# Side-chain swaps in an antibody against an archaeal PIN domain protein

An aspartate in a surface loop, approached by both side chains and backbone of the antibody, marks this site on an archaeal PIN domain-containing protein. Nearby lies a glutamate-rich helix. The binder is an antibody Fv, numbered sequentially along each chain. All structures and binding effects described here are computed, and none is measured.

Target sequence: MPAVDTEALFAFNPKDSKHEQVIELLKRQSDVIAPDTALLEFQIVVRNRRRKATEVRKAMLALREALARYEVKEASTLTSSVLVHQCELEEEYELSYFDSLVAASALALDQKIISDDEAFDRIPDLERVPLSKS

Starting antibody: VH: QVQLQQSGAELMKPGASVKISCKATGYTKTFGVIEWVKQRPGHGLEWIGEIKGNNGNTHYNEKFKGKATFTADKSSNTAYMQLSSLTSEDSAVYYCARFVTLPGENRYYWGQGTSVTVSS VL: DIKMTQSPSSMYASLGERVTITCKASQDIKEILNWFQQKPGKSPKTLIYRATTLVDGVPSRFSGSGSGQDYSLTISSLEYEDMGIYYCLQRRKKPLTFGSGTKLEIK

A model of the two together, with the target as the first chain:
Amino acid sequence: MPAVDTEALFAFNPKDSKHEQVIELLKRQSDVIAPDTALLEFQIVVRNRRRKATEVRKAMLALREALARYEVKEASTLTSSVLVHQCELEEEYELSYFDSLVAASALALDQKIISDDEAFDRIPDLERVPLSKS
Amino acid sequence: QVQLQQSGAELMKPGASVKISCKATGYTKTFGVIEWVKQRPGHGLEWIGEIKGNNGNTHYNEKFKGKATFTADKSSNTAYMQLSSLTSEDSAVYYCARFVTLPGENRYYWGQGTSVTVSS
Amino acid sequence: DIKMTQSPSSMYASLGERVTITCKASQDIKEILNWFQQKPGKSPKTLIYRATTLVDGVPSRFSGSGSGQDYSLTISSLEYEDMGIYYCLQRRKKPLTFGSGTKLEIK
Repeated sequence: MPAVDTEALFAFNPKDSKHEQVIELLKRQSDVIAPDTALLEFQIVVRNRRRKATEVRKAMLALREALARYEVKEASTLTSSVLVHQCELEEEYELSYFDSLVAASALALDQKIISDDEAFDRIPDLERVPLSKS
Repeated sequence: QVQLQQSGAELMKPGASVKISCKATGYTKTFGVIEWVKQRPGHGLEWIGEIKGNNGNTHYNEKFKGKATFTADKSSNTAYMQLSSLTSEDSAVYYCARFVTLPGENRYYWGQGTSVTVSS
Repeated sequence: DIKMTQSPSSMYASLGERVTITCKASQDIKEILNWFQQKPGKSPKTLIYRATTLVDGVPSRFSGSGSGQDYSLTISSLEYEDMGIYYCLQRRKKPLTFGSGTKLEIK
């Protein structure tokens, strides 16, 4: 049950440059999970690009529809234990705040993350599945 | 809980090569990173390096570069260390170890050690 | 490489005594330090990770402290089973480096 990172969530948009790669990956992969920490970062990024809640809501509805279409389930991972672990991962492996937060979610799930970000390779118990096959 | 089972003791001649195995059992979601450690009497513990089994990425302590070579067989959950051009200074107990990076479960698990003796 | 200076190299102590072992790093390791116990003929066993966090199953008489470059392992009341060699390990920067070890013997 690999977890998608935030970059992968953005790729569900047909206009995203990685759209075809994520859709092709979803055809090969079953039991793909969207963790709540990646969903949170997705909304924060969209909010930073757009200032009105009505525009952000439209983006979140489009994401929810895409998750349903491709049978990507959501998971609640945001606990105090995951947050403590996020701090440890950030410090030891020099990951950004949100990368370490999504990594902590993935480690609490099935220890696999769908991402092209090679920084996740620094974490011993996290296995990265790239979006890019090439 | 992870268990690491190492191959048995080796008696070797100078100039030969030896290959030590480390098989992980009991926890199989990921291969993880296997670290290798040398212990000689009077020298304490020395970190040789590591291999991440899922992608083959390695990092060697410069002191052991050219001496130690790491490989991994993902299908058998087994890591290997080869020591080349053996001398009496390579006589030691060699450990494999795995640092688990799961929430609330961070700790090392250690193999039982493999004794390598290089005859003079 | 980060050098770990561990002291003392060996010590004798009585049952019930408070024992302190120290490791000094050559640079700030941001508390990314583990403590291990090794009994004769056995592999090392983790006592503490991240300088202060006691591993499950390790007796509460063990504690870790420190920050920056200076770290300590304390046994509040020494017991016979605590005899062995103690090592610190920094994981801040590769190559990972151990302290030289402290042999703890009980009278």

The loop aspartate is the target's Asp125. Each variant is built on, and compared with, the best design so far, called the incumbent.

## Heavy-chain R98F and N106D, light-chain I32V

Heavy-chain Arg98 forms a salt bridge with target Asp125, and Asn106 grazes target His85 and Glu88. Light-chain Ile32 rests on target Glu91 and Glu92. Relative to the starting design, the swaps greatly weaken the predicted association. No reliable pose emerges. Removing a positive charge and adding a negative one plausibly suits this acidic surface poorly.

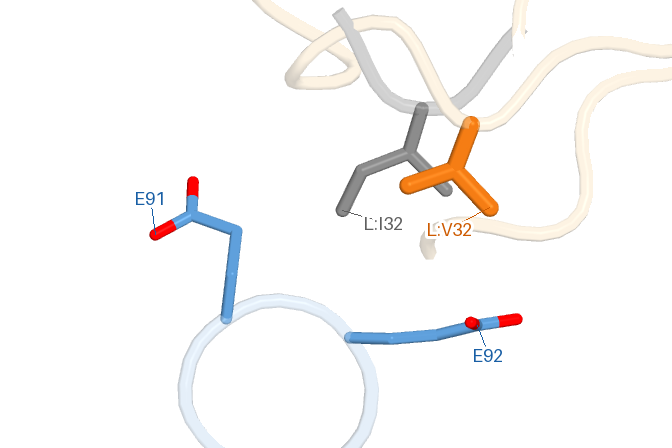
Light-chain I32V beside target Glu91 and Glu92, with the old side chain gray, the new one orange and target residues blue. Only one of the repeated predictions is pictured each time, with dashes for its possible hydrogen bonds; a bond that most other predictions lack is treated as absent in the text.

## Heavy-chain L102Q, light-chain I32H

Heavy-chain Leu102 lies against target Leu107 and Gln111, and light-chain Ile32 against target Glu91 and Glu92. The variant's predicted affinity falls steeply. Its placement is uncertain, but both swaps make an aliphatic side chain polar, which may cost hydrophobic contact.

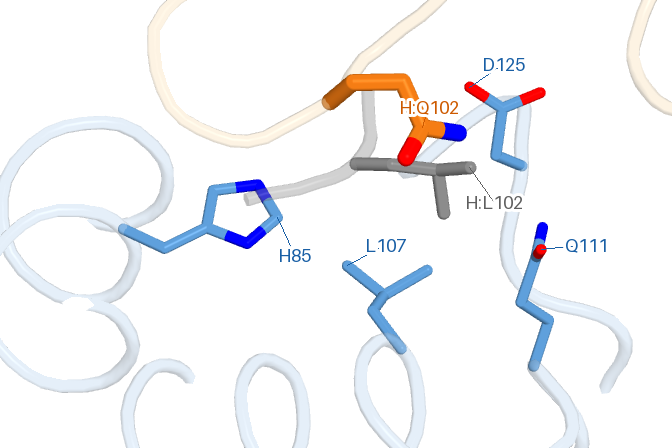
Heavy-chain L102Q with target His85, Leu107, Gln111 and Asp125.

## Heavy-chain P103S, light-chain I32R

Heavy-chain Pro103 sits on target His85, and light-chain Ile32 on the same glutamate pair. The modelled outcome is a large loss of engagement. Ser103 still touches His85, while Arg32 bonds to target Glu92 and the Glu91 backbone. However, heavy-chain Thr30 and Thr101 give up hydrogen bonds to target Asp125, suggesting that the new salt bridge comes with a poorer overall fit.

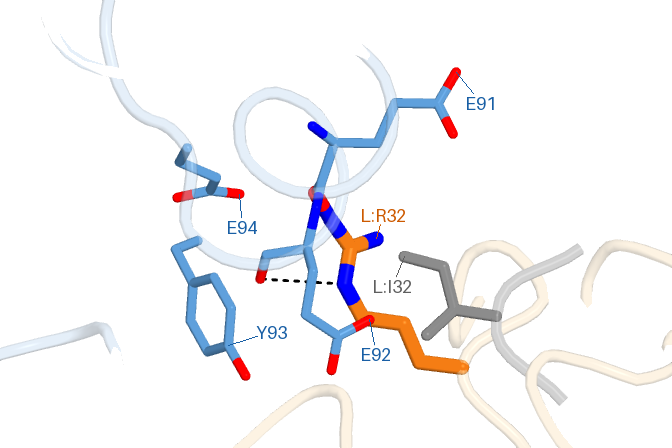
Light-chain I32R with target Glu91, Glu92, Tyr93 and Glu94.

## Heavy-chain F31H and G32M

Heavy-chain Phe31 has no lasting target contact, and Gly32 skims target Pro124 and Asp125. The prediction for this pair is much poorer binding. His31 reaches target Glu127, but Met32 only brushes Pro124, and heavy-chain Lys29 and Thr30 lose hydrogen bonds. Bulk in place of glycine may distort CDR-H1.

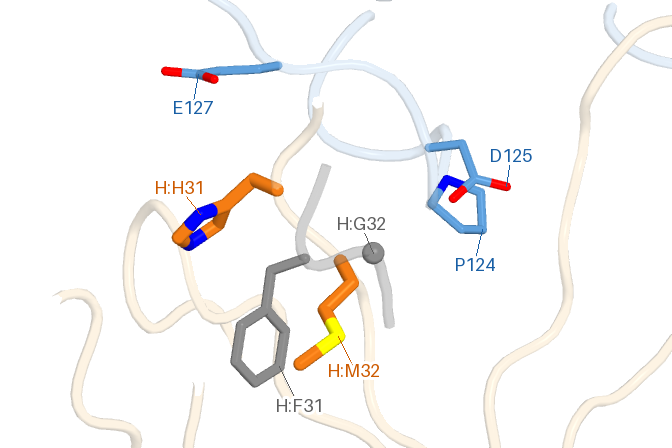
Heavy-chain F31H and G32M with target Pro124, Asp125 and Glu127.

## Heavy-chain K29L, G32E and F99G

Heavy-chain Lys29 pairs with target Asp110, bonds to the Leu109 backbone and leans on Gln111. Gly32 and Phe99 lightly touch target Pro124 and Asp125, with Phe99 also near Glu92 and Tyr93. When modelled, these swaps appear to impair binding severely. The pose is unresolved; a deleted salt bridge, an acid near Asp125 and a missing aromatic ring could each contribute.

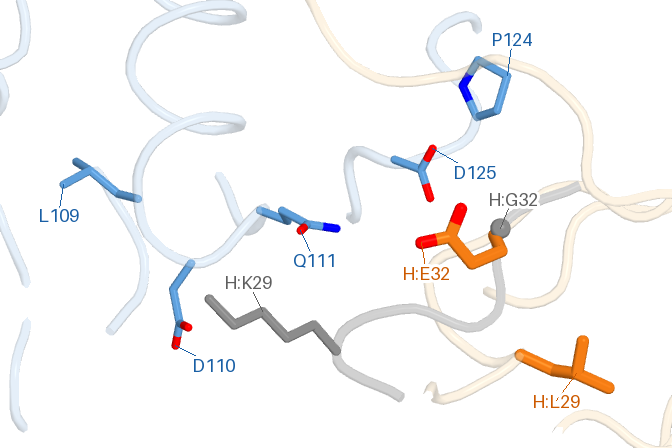
Heavy-chain K29L and G32E, overlaid on the incumbent's pose, with target Leu109, Asp110, Gln111, Pro124 and Asp125.

## Heavy-chain P103I, light-chain R92K

Heavy-chain Pro103 contacts only target His85, and light-chain Arg92 pairs with target Glu94. Together the swaps strengthen the predicted association, and both are carried forward. Ile103 spreads across target Ser81, Val82 and His85, while Lys92 keeps the salt bridge. Heavy-chain Leu102 gains contact with target Asp125, though Lys29 loses its backbone bond. Broader nonpolar coverage of the helix is a likely reason, although neither swap is tested alone.

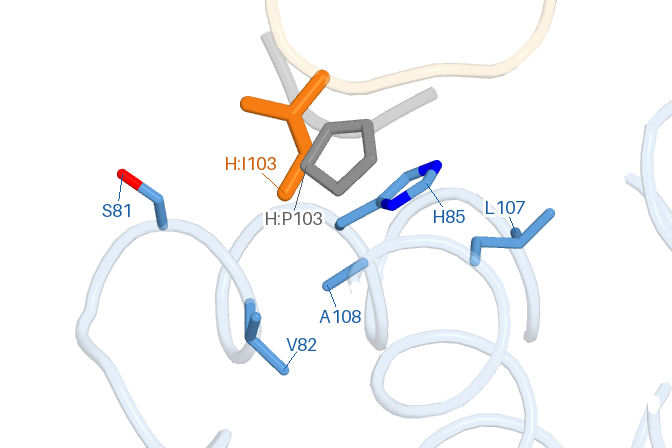
Heavy-chain P103I with target Ser81, Val82, His85, Leu107 and Ala108.

## Heavy-chain L102F and I103D

Heavy-chain Leu102 touches target Leu107, Gln111 and Asp125, while Ile103 covers target Ser81, Val82 and His85. Computed affinity drops sharply. Phe102 misses Leu107, Asp103 holds no stable contact, and heavy-chain Thr101 slips off target Tyr93 and Pro124. A ring and a carboxylate seem ill matched to a patch that accommodates branched aliphatic side chains.

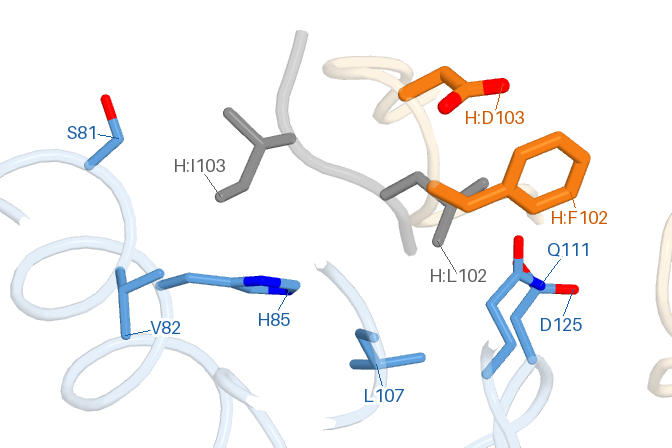
Heavy-chain L102F and I103D with target Ser81, Val82, His85, Leu107, Gln111 and Asp125.

## Heavy-chain T28Y, K29Q and N54K

Heavy-chain Thr28 makes no persistent contact, Lys29 engages target Asp110 and Gln111, and Asn54 rests on target Glu127. The result for predicted engagement is a heavy loss. Tyr28 finds no partner, and Lys54 touches Glu127 without forming a salt bridge. Gln29 retains Gln111 but cannot pair charges with Asp110, the most visible candidate for the decline.

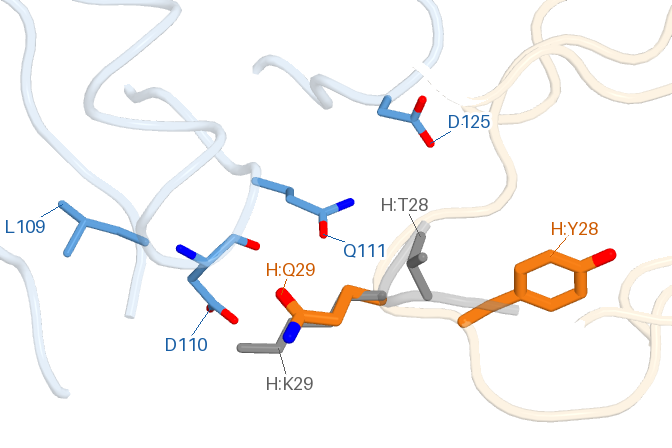
Heavy-chain K29Q and T28Y with target Leu109, Asp110, Gln111 and Asp125.

## Heavy-chain V100S, light-chain Y49E and R91Y

Heavy-chain Val100 grazes target Asp125. Light-chain Tyr49, in the framework, hydrogen-bonds to target Glu88, and Arg91 pairs with target Glu92. On balance, binding is predicted to be poorer. Ser100 remains marginal, Glu49 leaves Glu88, and Tyr91 merely lies against Glu92. The light chain probably complements the acidic helix less well once it becomes more negative.

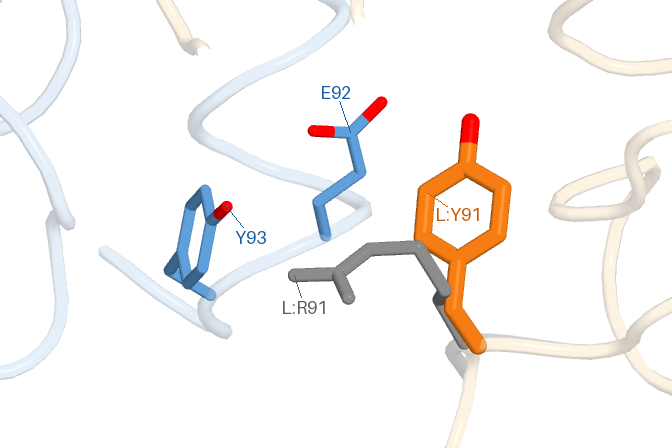
Light-chain R91Y with target Glu92 and Tyr93.

## Heavy-chain V33Y, light-chain R91K

Heavy-chain Val33 touches target Pro124, and light-chain Arg91 pairs with target Glu92. In the model these swaps appear to enhance binding, and both enter the incumbent. Tyr33 lies over target Arg122 and Pro124 and hydrogen-bonds to the Asp121 backbone. Lys91 preserves its salt bridge, and light-chain Lys92 gains one with target Glu91. The tyrosine's reach and hydroxyl may account for the gain, though its effect is not isolated.

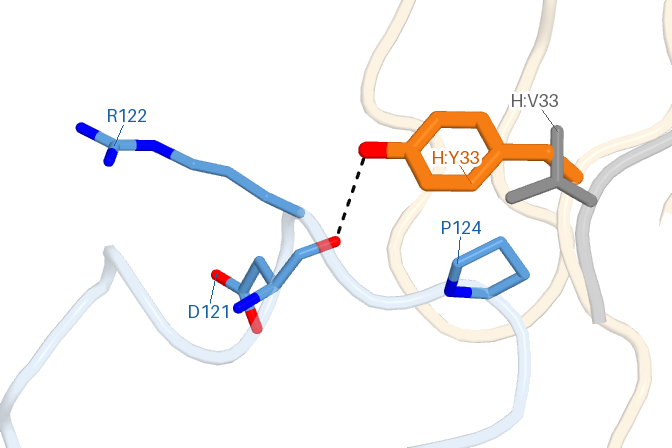
Heavy-chain V33Y with target Asp121, Arg122 and Pro124.

## Heavy-chain T101H, light-chain K30Y and K91R

Heavy-chain Thr101 hydrogen-bonds to target His85 and Asp125 and touches Tyr93 and Pro124. Light-chain Lys30 rests on target Glu91, and Lys91 pairs with Glu92. Relative to the incumbent, the predicted association strengthens, and all three swaps are kept.

His101 retains the bonds from its backbone to His85 and Asp125, while its ring bonds to target Glu88 and Tyr93 and meets Glu92. Tyr30 and the restored Arg91 keep their predecessors' partners. Heavy-chain Lys74 gains a salt bridge to target Glu127, while Thr30 loses its bond to Asp125. An imidazole able both to pack and to hydrogen-bond plausibly suits the helix, but credit belongs to the set.

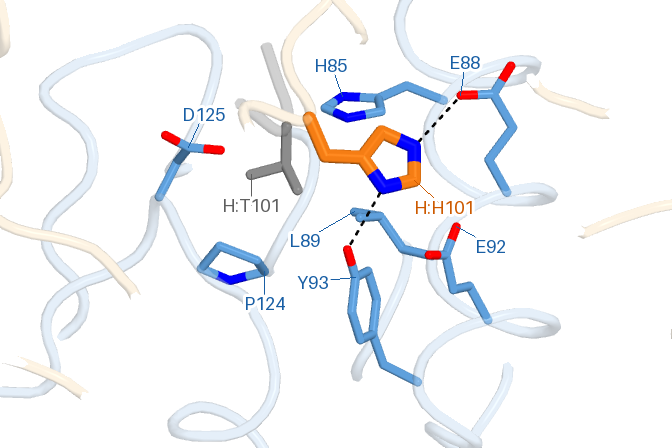
Heavy-chain T101H with target His85, Glu88, Leu89, Glu92, Tyr93, Pro124 and Asp125.

## Heavy-chain V100L and L102F

Heavy-chain Val100 skims target Asp125, and Leu102 fits against target Leu107, Gln111 and Asp125. Expected affinity decreases greatly. Leu100 adds nothing evident, Phe102 only brushes target His85 and Asp125, and salt bridges to target Glu91 and Glu127 from heavy-chain Lys74 and light-chain Lys92 give way. Phenylalanine again misses Leu107, suggesting that shape matters as well as hydrophobicity.

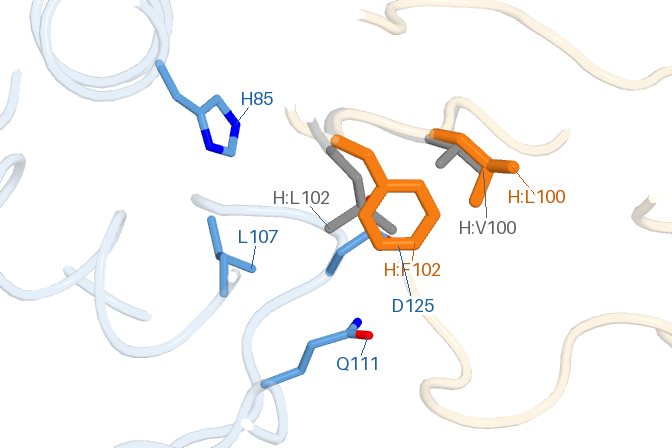
Heavy-chain L102F and V100L with target His85, Leu107, Gln111 and Asp125.

## Heavy-chain N55Q and F99Y

Heavy-chain Asn55 grazes target Asp121, and Phe99 lightly touches target Glu92, Tyr93, Pro124 and Asp125. The computed outcome is essentially no change, so the incumbent stands. Gln55 hydrogen-bonds to Asp121 and the target's Arg128 backbone, and Tyr99 to Glu92. These bonds may do little more than replace bonds to water.

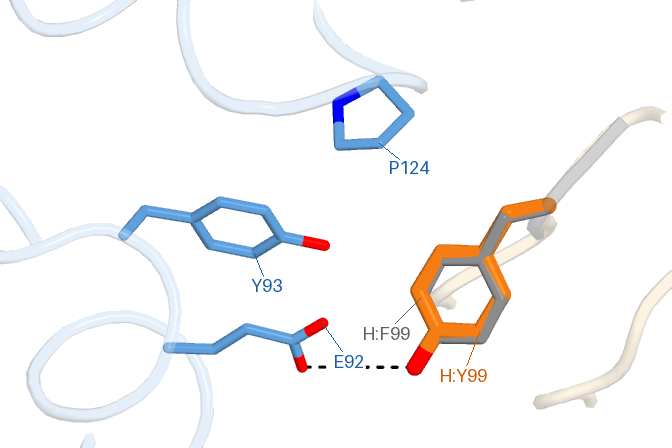
Heavy-chain F99Y with target Glu92, Tyr93 and Pro124.

## Heavy-chain N57K and L102H

Heavy-chain Asn57 is in marginal contact with target Asp121, and Leu102 sits against target Leu107, Gln111 and Asp125. The forecast is far poorer binding. No dependable pose is available, but a polar ring may be a poor substitute for leucine; Lys57 could also contribute.

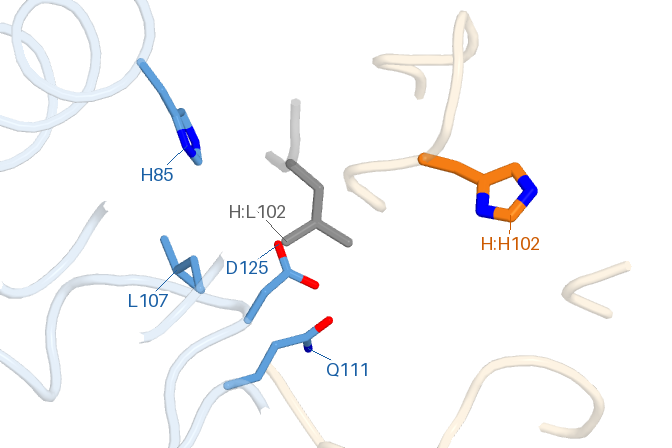
Heavy-chain L102H, overlaid on the incumbent's pose, with target His85, Leu107, Gln111 and Asp125.

## Heavy-chain G32N and N57V

Heavy-chain Gly32 skims target Pro124, and Asn57 skims target Asp121. As modelled, the pair appears to impair binding. Asn32 touches Pro124 and hydrogen-bonds to target Asp125, while Val57 stays peripheral. Heavy-chain Tyr33 loses its contact with Pro124, so the added side chain may crowd its neighbour.

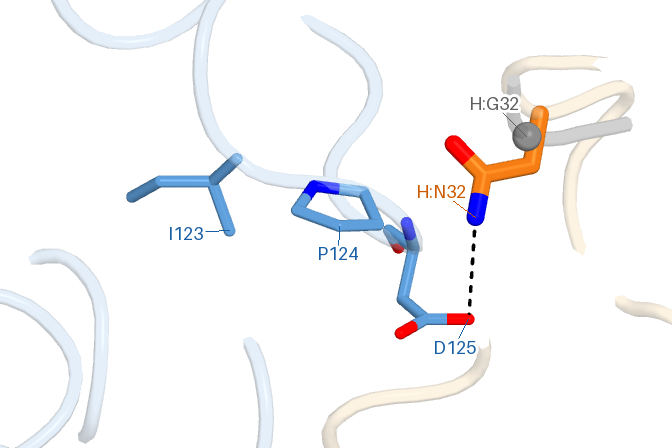
Heavy-chain G32N with target Ile123, Pro124 and Asp125.

## Heavy-chain F99W and L102F, light-chain R91E

Heavy-chain Phe99 lies loosely near target Glu92, Tyr93, Pro124 and Asp125, and Leu102 meets Leu107, Gln111 and Asp125. Light-chain Arg91 pairs with target Glu92. The swaps greatly weaken the predicted association. The complex cannot be placed reliably; repulsion from Glu92 and extra bulk in CDR-H3 are both plausible causes.

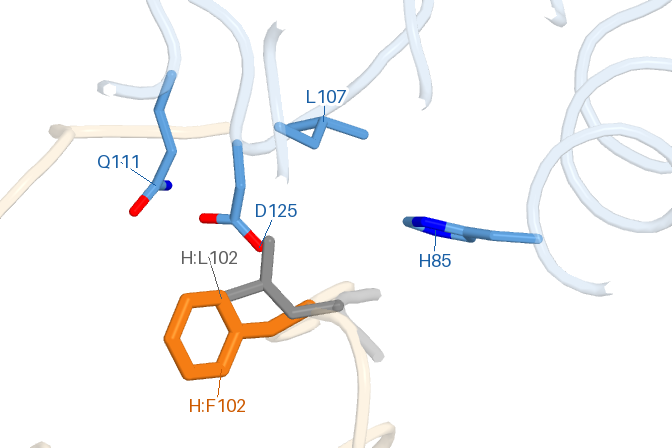
Heavy-chain L102F with target His85, Leu107, Gln111 and Asp125.

## The resulting antibody

The best design carries heavy-chain V33Y, T101H and P103I with light-chain K30Y and R92K. It is predicted to bind far better than the start, with a confidently modelled interface.

Final antibody: VH: QVQLQQSGAELMKPGASVKISCKATGYTKTFGYIEWVKQRPGHGLEWIGEIKGNNGNTHYNEKFKGKATFTADKSSNTAYMQLSSLTSEDSAVYYCARFVHLIGENRYYWGQGTSVTVSS VL: DIKMTQSPSSMYASLGERVTITCKASQDIYEILNWFQQKPGKSPKTLIYRATTLVDGVPSRFSGSGSGQDYSLTISSLEYEDMGIYYCLQRKKKPLTFGSGTKLEIK

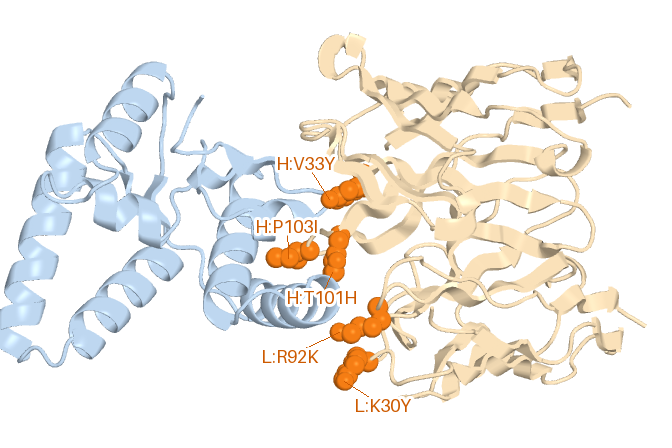
The final complex, with the target pale blue, the antibody pale orange and side chains that differ from the start as orange spheres.

## What the target favors

Because swaps always come in groups, preferences at single positions are inferences. The predictions favor positive charges facing the target's acids: heavy-chain Arg98 at Asp125, Lys29 at Asp110 and Lys74 at Glu127, with light-chain Arg50 and arginine or lysine at position 91 facing Glu92, and Lys92 facing Glu91.

In heavy-chain CDR-H3, they favor histidine at 101 for target Glu88 and Tyr93, leucine at 102 for Leu107, and isoleucine at 103 for Val82 and His85. Heavy-chain Tyr33 covers target Arg122 and Pro124, while Lys52 bonds to the neighbouring target backbone. Light-chain Tyr30 and Ile32 supply packing along the acidic helix.

The predictions disfavor new acidic residues, removal of salt-bridging charges, polar or aromatic replacements for heavy-chain Leu102, and substitution of heavy-chain Gly32 or light-chain Ile32. Added polar bonds do not ensure a predicted gain, particularly when existing contacts are displaced.